# Redesigning a minibinder against an F420-dependent oxidoreductase

The target is a TIGR03667 family PPOX class F420-dependent oxidoreductase from the Terrabacteria group.

Target sequence: MLDLAQPKDAHIEQRLRSELIIWLSTVRPDGRPHLVPVWFLWDGATFLIFSQPKDLKLRNLRHNPDVVLALETRDQGNEVVLIEGKAALLDDPTLKTTMPTYAEKYDALMKSMGWTAEWMATRYTEPVRITPTRFISWGHE

Starting 78-residue binder: SNNSAGAFSPEELIEGAFAGLDNPEGAEDVLRKLLEAAKSSDPETREKLKFVIRVLIIFVRVNYPELEEFLQKIEAEL

In silico complex, binder last:
């Protein structure tokens, strides 16, 4: 888990708060991998992702909750962050109070693509929480 | 509303929009919304969004060949 007293881990946490996409690997029911970018909110402990009901990743997660997340590499490939985790499909009412924070993070990107928060809420109705089990990272400094 | 696309690189817009492409209906929604945004944008932003749309069409055509007729309609409006 991240130890924010360590400068490397504090840097990773800062990236998780600021970066717009993370790559999510899931496993299809037949065992073949699937890899897609997702929007996400990091709350200091878990990832919150809103999925469309028909997304392939959602079907995969119903069969196998094991995931890997990867941030984009930085510094010409010298910085790598991988996260192993477990996904849970949520119906927790507290997620309705976090949706405004999620929408605020993506407001500018949504507008640039012609989306409104209201329109997105009608499509991305399936909350997924990913709990990290291991952080795997390295970089030159 | 409008013009936040000026704040993002084409690469950032492609990756952000790619998150919506994990099913064919989502892919149609993304492409329609991007086209609407392009049509309502200033010329510089419009050209950036058109480039983003062209890149996304390549991925959608490969992954959802059943959408070919739809993709041709989007291309015709670019």
């Amino acid at each position: 888990m991240l130890d924010l007293a360590q400068p490397k881990d504090a840097h990773i946490e800062q990236r998780l708060r600021s970066e717009l996409i993370i790559w999510l690997s899931t496993v299809r029911p037949d065992g073949r991998p699937h890899l897609v970018p997702v929007w996400f909110l990091w709350d200091g402990a878990t990832f919150l992702i809103f999925s469309q009901p028909k997304d392939l990743k959602l079907r995969n997660l119903r069969h196998n909750p094991d995931v890997v997340l990867a941030l984009e590499t930085r510094d010409q490939g010298n910085e790598v962050v991988l996260i192993e985790g477990k996904a849970a499909l949520l119906d927790d009412p507290t997620l309705k109070t976090t949706m405004p924070t999620y929408a605020e993070k993506y407001d500018a990107l949504m507008k640039s693509m012609g989306w409104t928060a209201e329109w997105m809420a009608t499509r991305y109705t399936e909350p997924v929480r990913i709990t990290p089990t291991r952080f795997i990272s390295w970089g030159h400094e | 509303s409008n013009n936040s696309a000026g704040a993002f690189s084409p690469e950032e817009l492609i990756e952000g929009a790619f998150a919506g492409l994990d099913n064919p209906e989502g892919a149609e929604d993304v492409l329609r919304k991007l086209l609407e945004a392009a049509k309502s944008s200033d010329p510089e932003t419009r050209e950036k969004l058109k480039f983003v749309i062209r890149v996304l069409i390549i991925f959608v055509r490969v992954n959802y060949p059943e959408l070919e007729e739809f993709l041709q309609k989007i291309e015709a409006e670019l």

The binder's first helix lies against target residues I21 and P37 to W39. The following loop meets a polar patch formed by the target's H34 and K54 to K57, and the second helix reaches the target's M113, W115, W119 and R123.

All structures and outcomes here come from computation, not measurement. Each candidate adds binder substitutions to the best design so far, called the reference, and is compared with it.

## Candidate 1

S4D, E15R, A19V and L34W together rank worse. In the first helix, R15 turns a likely repulsion with target E72 into a salt bridge, but branched V19 loses alanine's contact with target V38. D4, in the N-terminal loop, only grazes the target, while W34 in the second helix meets target M113 as leucine does. The new ion pair evidently cannot offset the combined costs.

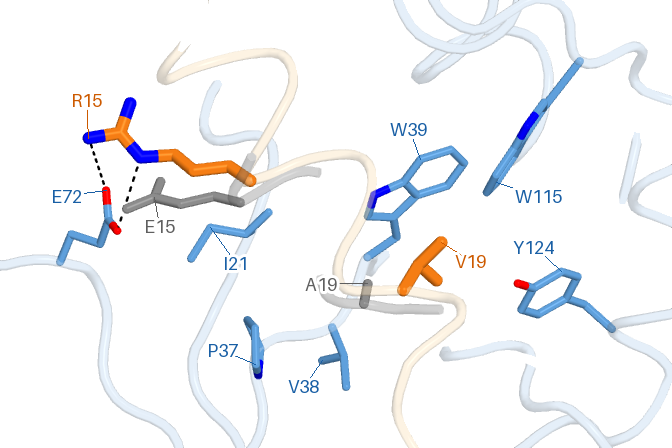
A19V and E15R near target V38, W39 and E72, with old side chains gray, new ones orange and target residues blue. Throughout, dashed lines are the polar contacts of just the one model drawn; the text goes by what most predictions agree on, which may be fewer bonds.

## Candidate 2

The combination S4Y, E15L, A19P and K33P underperforms in silico. Y4 adds little contact, and L15 touches target I21 and L109. P19 exchanges target V38 for Q52 and Y124, while P33 gives up lysine's packing against target W115 and W119. Those losses, or strain from two helical prolines, may be responsible.

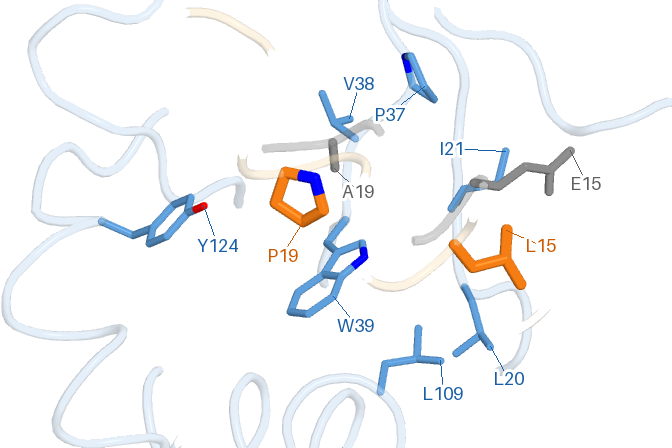
A19P and E15L beside target I21, W39, L109 and Y124.

## Candidate 3

L13Y with L34R is predicted to be very damaging. No reliable complex emerges. Both original leucines lie near target M113, L13 only loosely, so a larger ring and a new charge may fit this nonpolar area poorly.

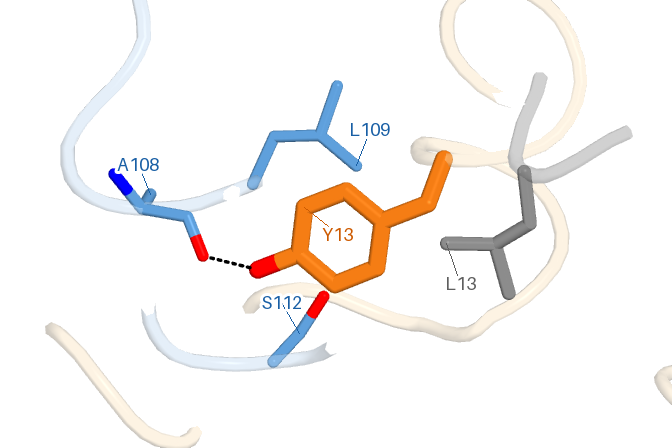
L13Y near target A108, L109 and S112.

## Candidate 4

With L13S and G16V, the design ranks far worse. S13 remains marginal to the interface. V16 retains glycine's backbone hydrogen bond to target W39 and adds packing against target I21, W39, L109 and M113. More contact need not mean a better fit: valine may crowd the closely approaching helix, or losing L13 may loosen the binder's core.

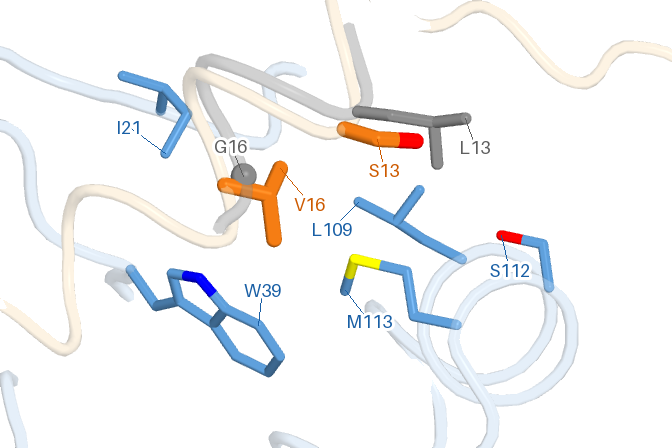
G16V and L13S among target I21, W39, L109 and M113.

## Candidate 5

E15L and A37Q are predicted to strengthen binding, and both enter the reference. L15 trades contact with target I21 for W23 and removes a negative charge near target E72. In the second helix, Q37 reaches farther than alanine, resting against target M113 and G114 and hydrogen-bonding to the K111 backbone. Either substitution could supply the gain.

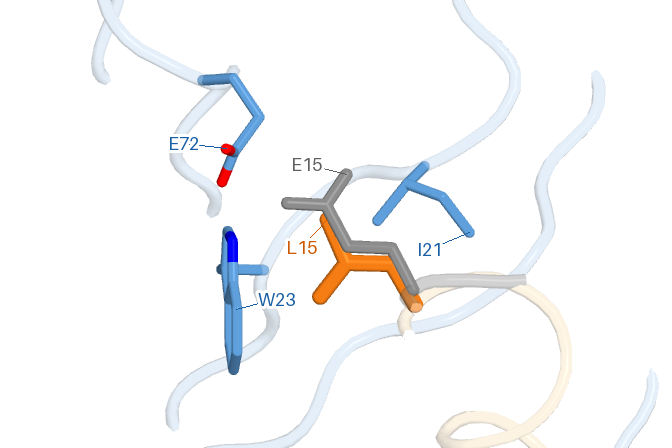
E15L beside target I21, W23 and E72.

## Candidate 6

A large predicted loss follows A17S, F18I, D22Q and N23H. The binder's D22 hydrogen-bonds to target H34 and the backbone of L56 and K57, and forms a salt bridge with K57. Longer, neutral Q22 manages only a hydrogen bond to K57 and contact with D55. H23 turns from target D55 to Q52, I18 largely loses target P37, and S17 stays peripheral. Dismantling the loop's network is a plausible cause.

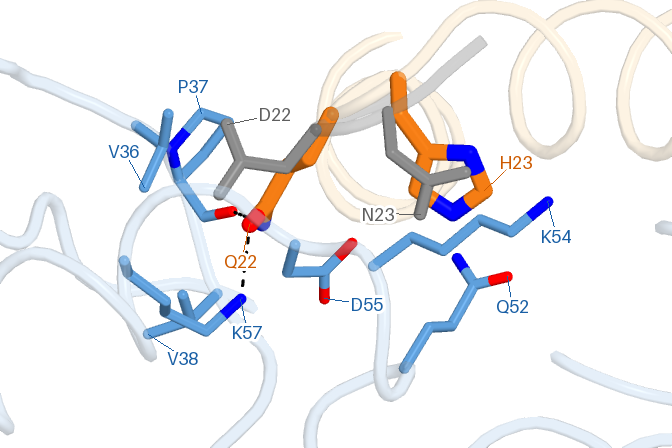
D22Q and N23H near target Q52, K54, D55 and K57.

## Candidate 7

G16I plus D22W ranks far worse. The binder cannot be placed with confidence, leaving only the old contacts as a guide. Isoleucine probably crowds the approach to target W39, and tryptophan cannot reproduce aspartate's pairing with target K57.

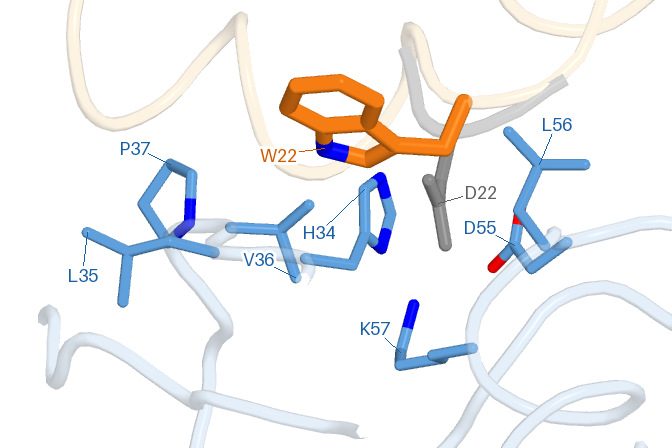
D22W with target H34, D55, L56 and K57.

## Candidate 8

D22T and L49R are predicted to weaken binding greatly. T22 touches target V36 and hydrogen-bonds to D55, but abandons H34, L56 and K57. R49, in the third helix, gains a hydrogen bond to the backbone of target S112. Even a small polar residue seems a poor replacement for D22, although R49 may carry its own cost.

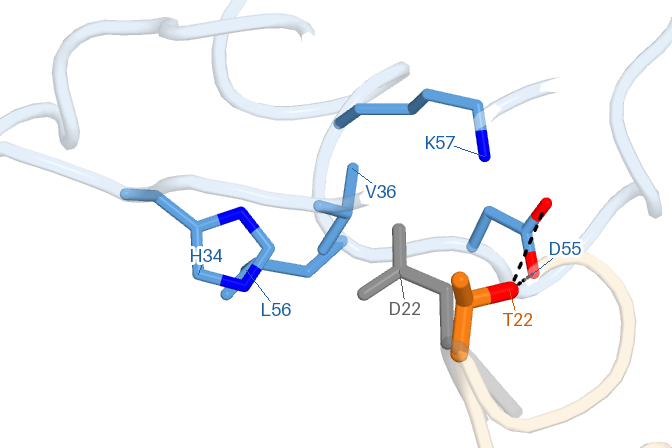
D22T beside target H34, V36, D55 and K57.

## Candidate 9

The pair N23D and G26T underperforms badly in silico. Loop residue 23 leaves target K54 and D55 for Q52, perhaps repelled by D55. T26, in the second helix, gains contacts with target Q52 and W119. Meanwhile, binder G20 and D22 lose their hydrogen bonds to target Q52 and H34 respectively, suggesting a disturbed loop.

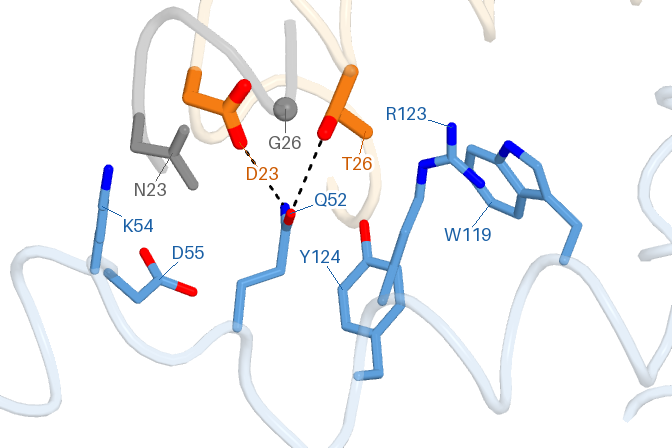
G26T and N23D near target Q52, K54, D55 and W119.

## Candidate 10

Introducing F18M, D22M, E25Q and Q37L is predicted to be very harmful. The binder shifts on the target. M22 replaces the polar network with contact to target V36, Q25 loses the salt bridge to target K54, and L37 loses the hydrogen bond to target K111. M18 scarcely reaches target P37. Several anchors thus vanish together.

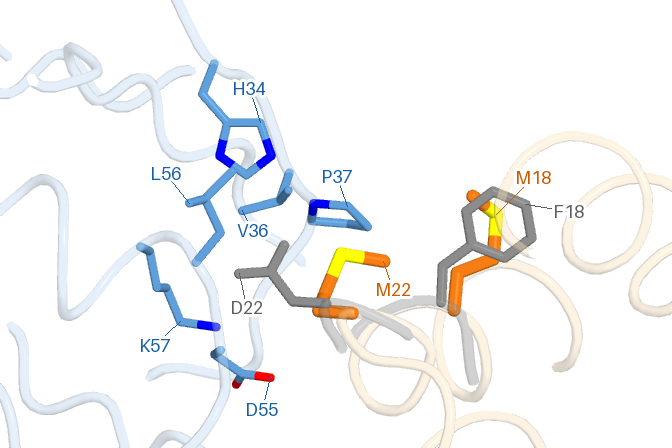
D22M and F18M beside target H34, V36, P37 and K57.

## Candidate 11

F8L, G16L, G26Q and Q37H leave the design ranking far worse. No dependable binding geometry is found. In the reference, F8 nestles among target L20, A108, L109 and S112. Shrinking it while enlarging two interface glycines could spoil the fit, and the role of H37 is unresolved.

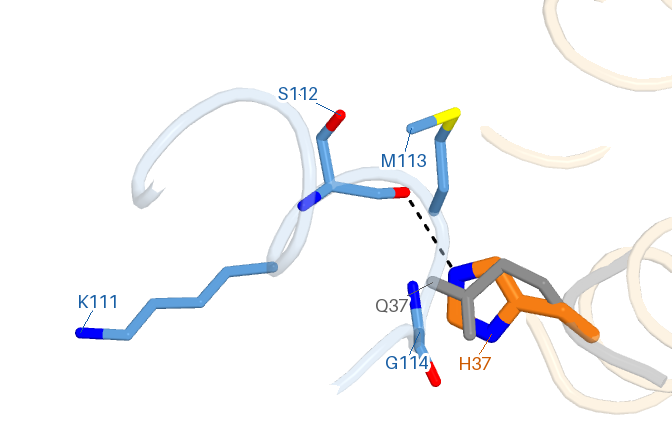
Q37H near target K111, S112, M113 and G114.

## Candidate 12

A5V, A19M, K33P and S40E outperform the reference in silico, and all four are carried forward. M19 keeps alanine's contacts with target V38 and W39 and extends to W115 and Y124. A flexible, nonpolar side chain suits these aromatic surroundings, making it a likely contributor, though its effect is not isolated.

V5 gains contact with target S112, P33 sits against target G114 and W115 while leaving W119, and E40 makes no lasting contact. The hydrogen bond from binder Q37 moves to the backbone of target S112. K33P also appears in candidate 2, showing that a losing combination does not condemn each member.

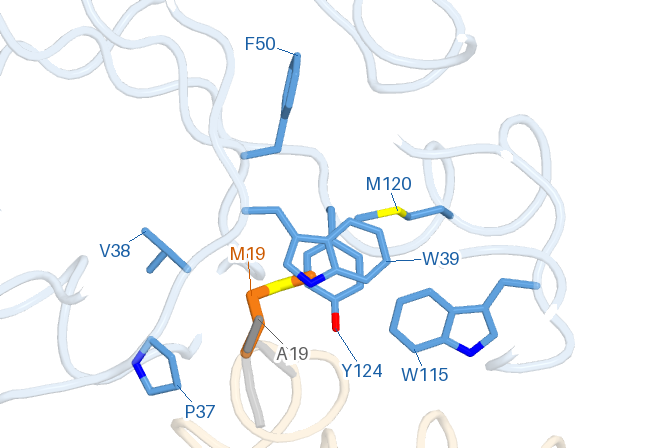
A19M among target V38, W39, W115 and Y124.

## Candidate 13

M19Y with L34E is predicted to weaken binding sharply. There is no trustworthy complex to inspect. Rigid tyrosine may not fit where methionine bends, and glutamate puts a charge where leucine meets target M113.

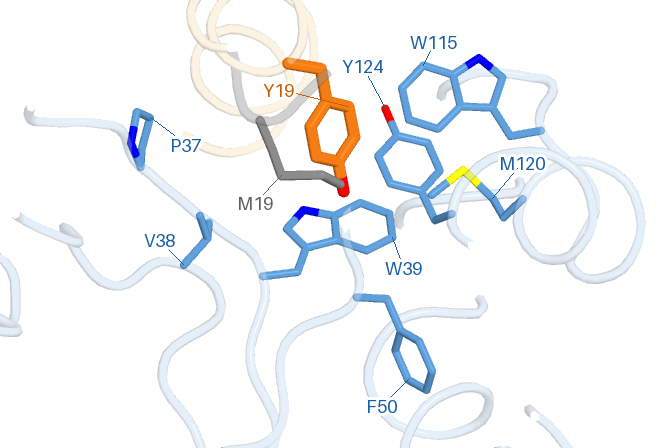
M19Y among target V38, W39, W115 and Y124.

## Candidate 14

The set G16S, M19Q, E25D and D29E ranks worse. S16 adds packing against target W39, L109 and M113, while Q19 hydrogen-bonds to the W39 backbone but loses target W115. D25 and E29 preserve the salt bridges to target K54 and R123, although residue 29 loses its backbone hydrogen bond to W115. Burying polar groups at 16 and 19 may cost more than their hydrogen bonds return.

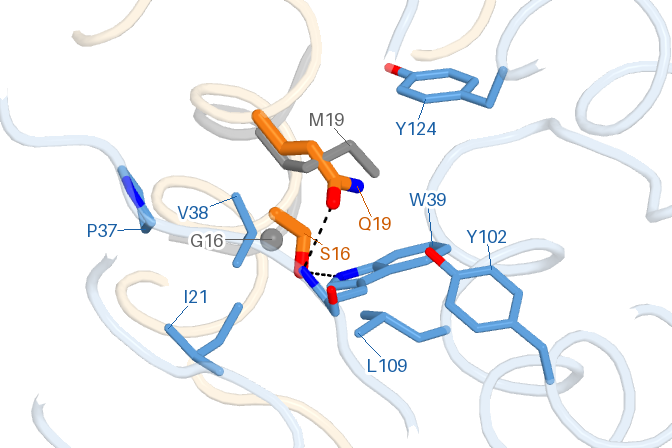
M19Q and G16S near target V38, W39, L109 and Y124.

## Candidate 15

Together, F8G, G16Y, N23V and G26T are predicted to be severely damaging. The binder's placement is uncertain. Likely liabilities include the missing F8 ring, added bulk at both glycines, and valine's inability to replace the hydrogen bond from N23 to target D55.

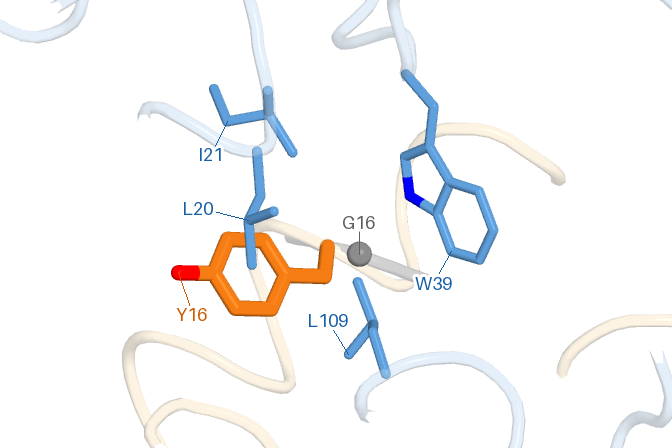
G16Y beside target L20, I21, W39 and L109.

## Candidate 16

S4A, L15H, E25L and V30P rank far below the reference. No convincing complex forms in the model. The substitutions alter residues that meet target S112, W23 and K54, and proline may distort the second helix, but the contacts cannot single out a cause.

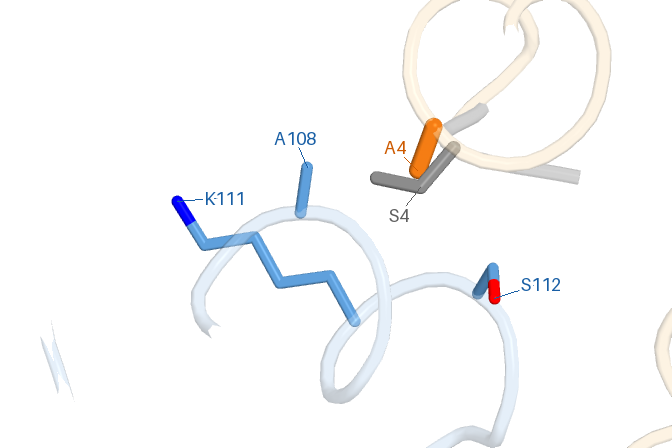
S4A near target A108, K111 and S112.

## What the target wants from a binder

Candidate 12 is the best design and ranks better than the start, carrying A5V, E15L, A19M, K33P, A37Q and S40E.

Final sequence: SNNSVGAFSPEELILGAFMGLDNPEGAEDVLRPLLEQAKESDPETREKLKFVIRVLIIFVRVNYPELEEFLQKIEAEL

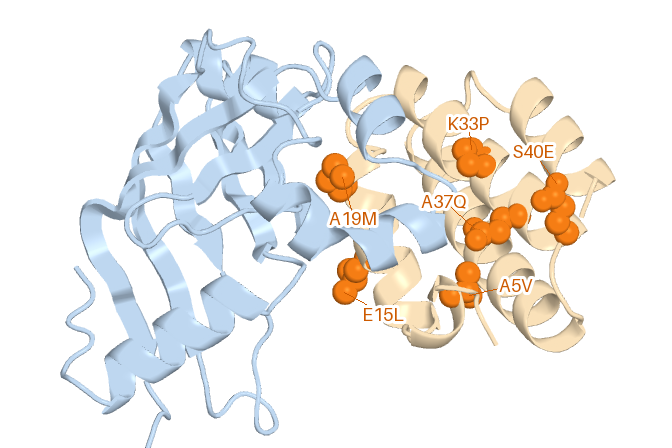
The final complex, with the target pale blue, the binder pale orange and side chains that differ from the start as orange spheres.

Because substitutions always come in groups, preferences at single positions are inferences. The predictions favor nonpolar binder residues along the hydrophobic surface: F8 against target L20 and L109, L15 against W23, F18 against P37, flexible M19 reaching W115 and Y124, and L34 against M113. They also favor glycine at 16, where the backbone bonds to target W39.

At the polar patch, the predictions favor binder D22 for target H34, L56 and K57, and neutral N23 beside target D55. Acidic residues at 25 and 29 pair with target K54 and R123, while Q37 offers a hydrogen bond to the target backbone.

The changes to avoid, according to these predictions, are adding side chains at binder positions 16 and 26, replacing D22 or N23, removing the rings at 8 and 18, and placing a charge at 34.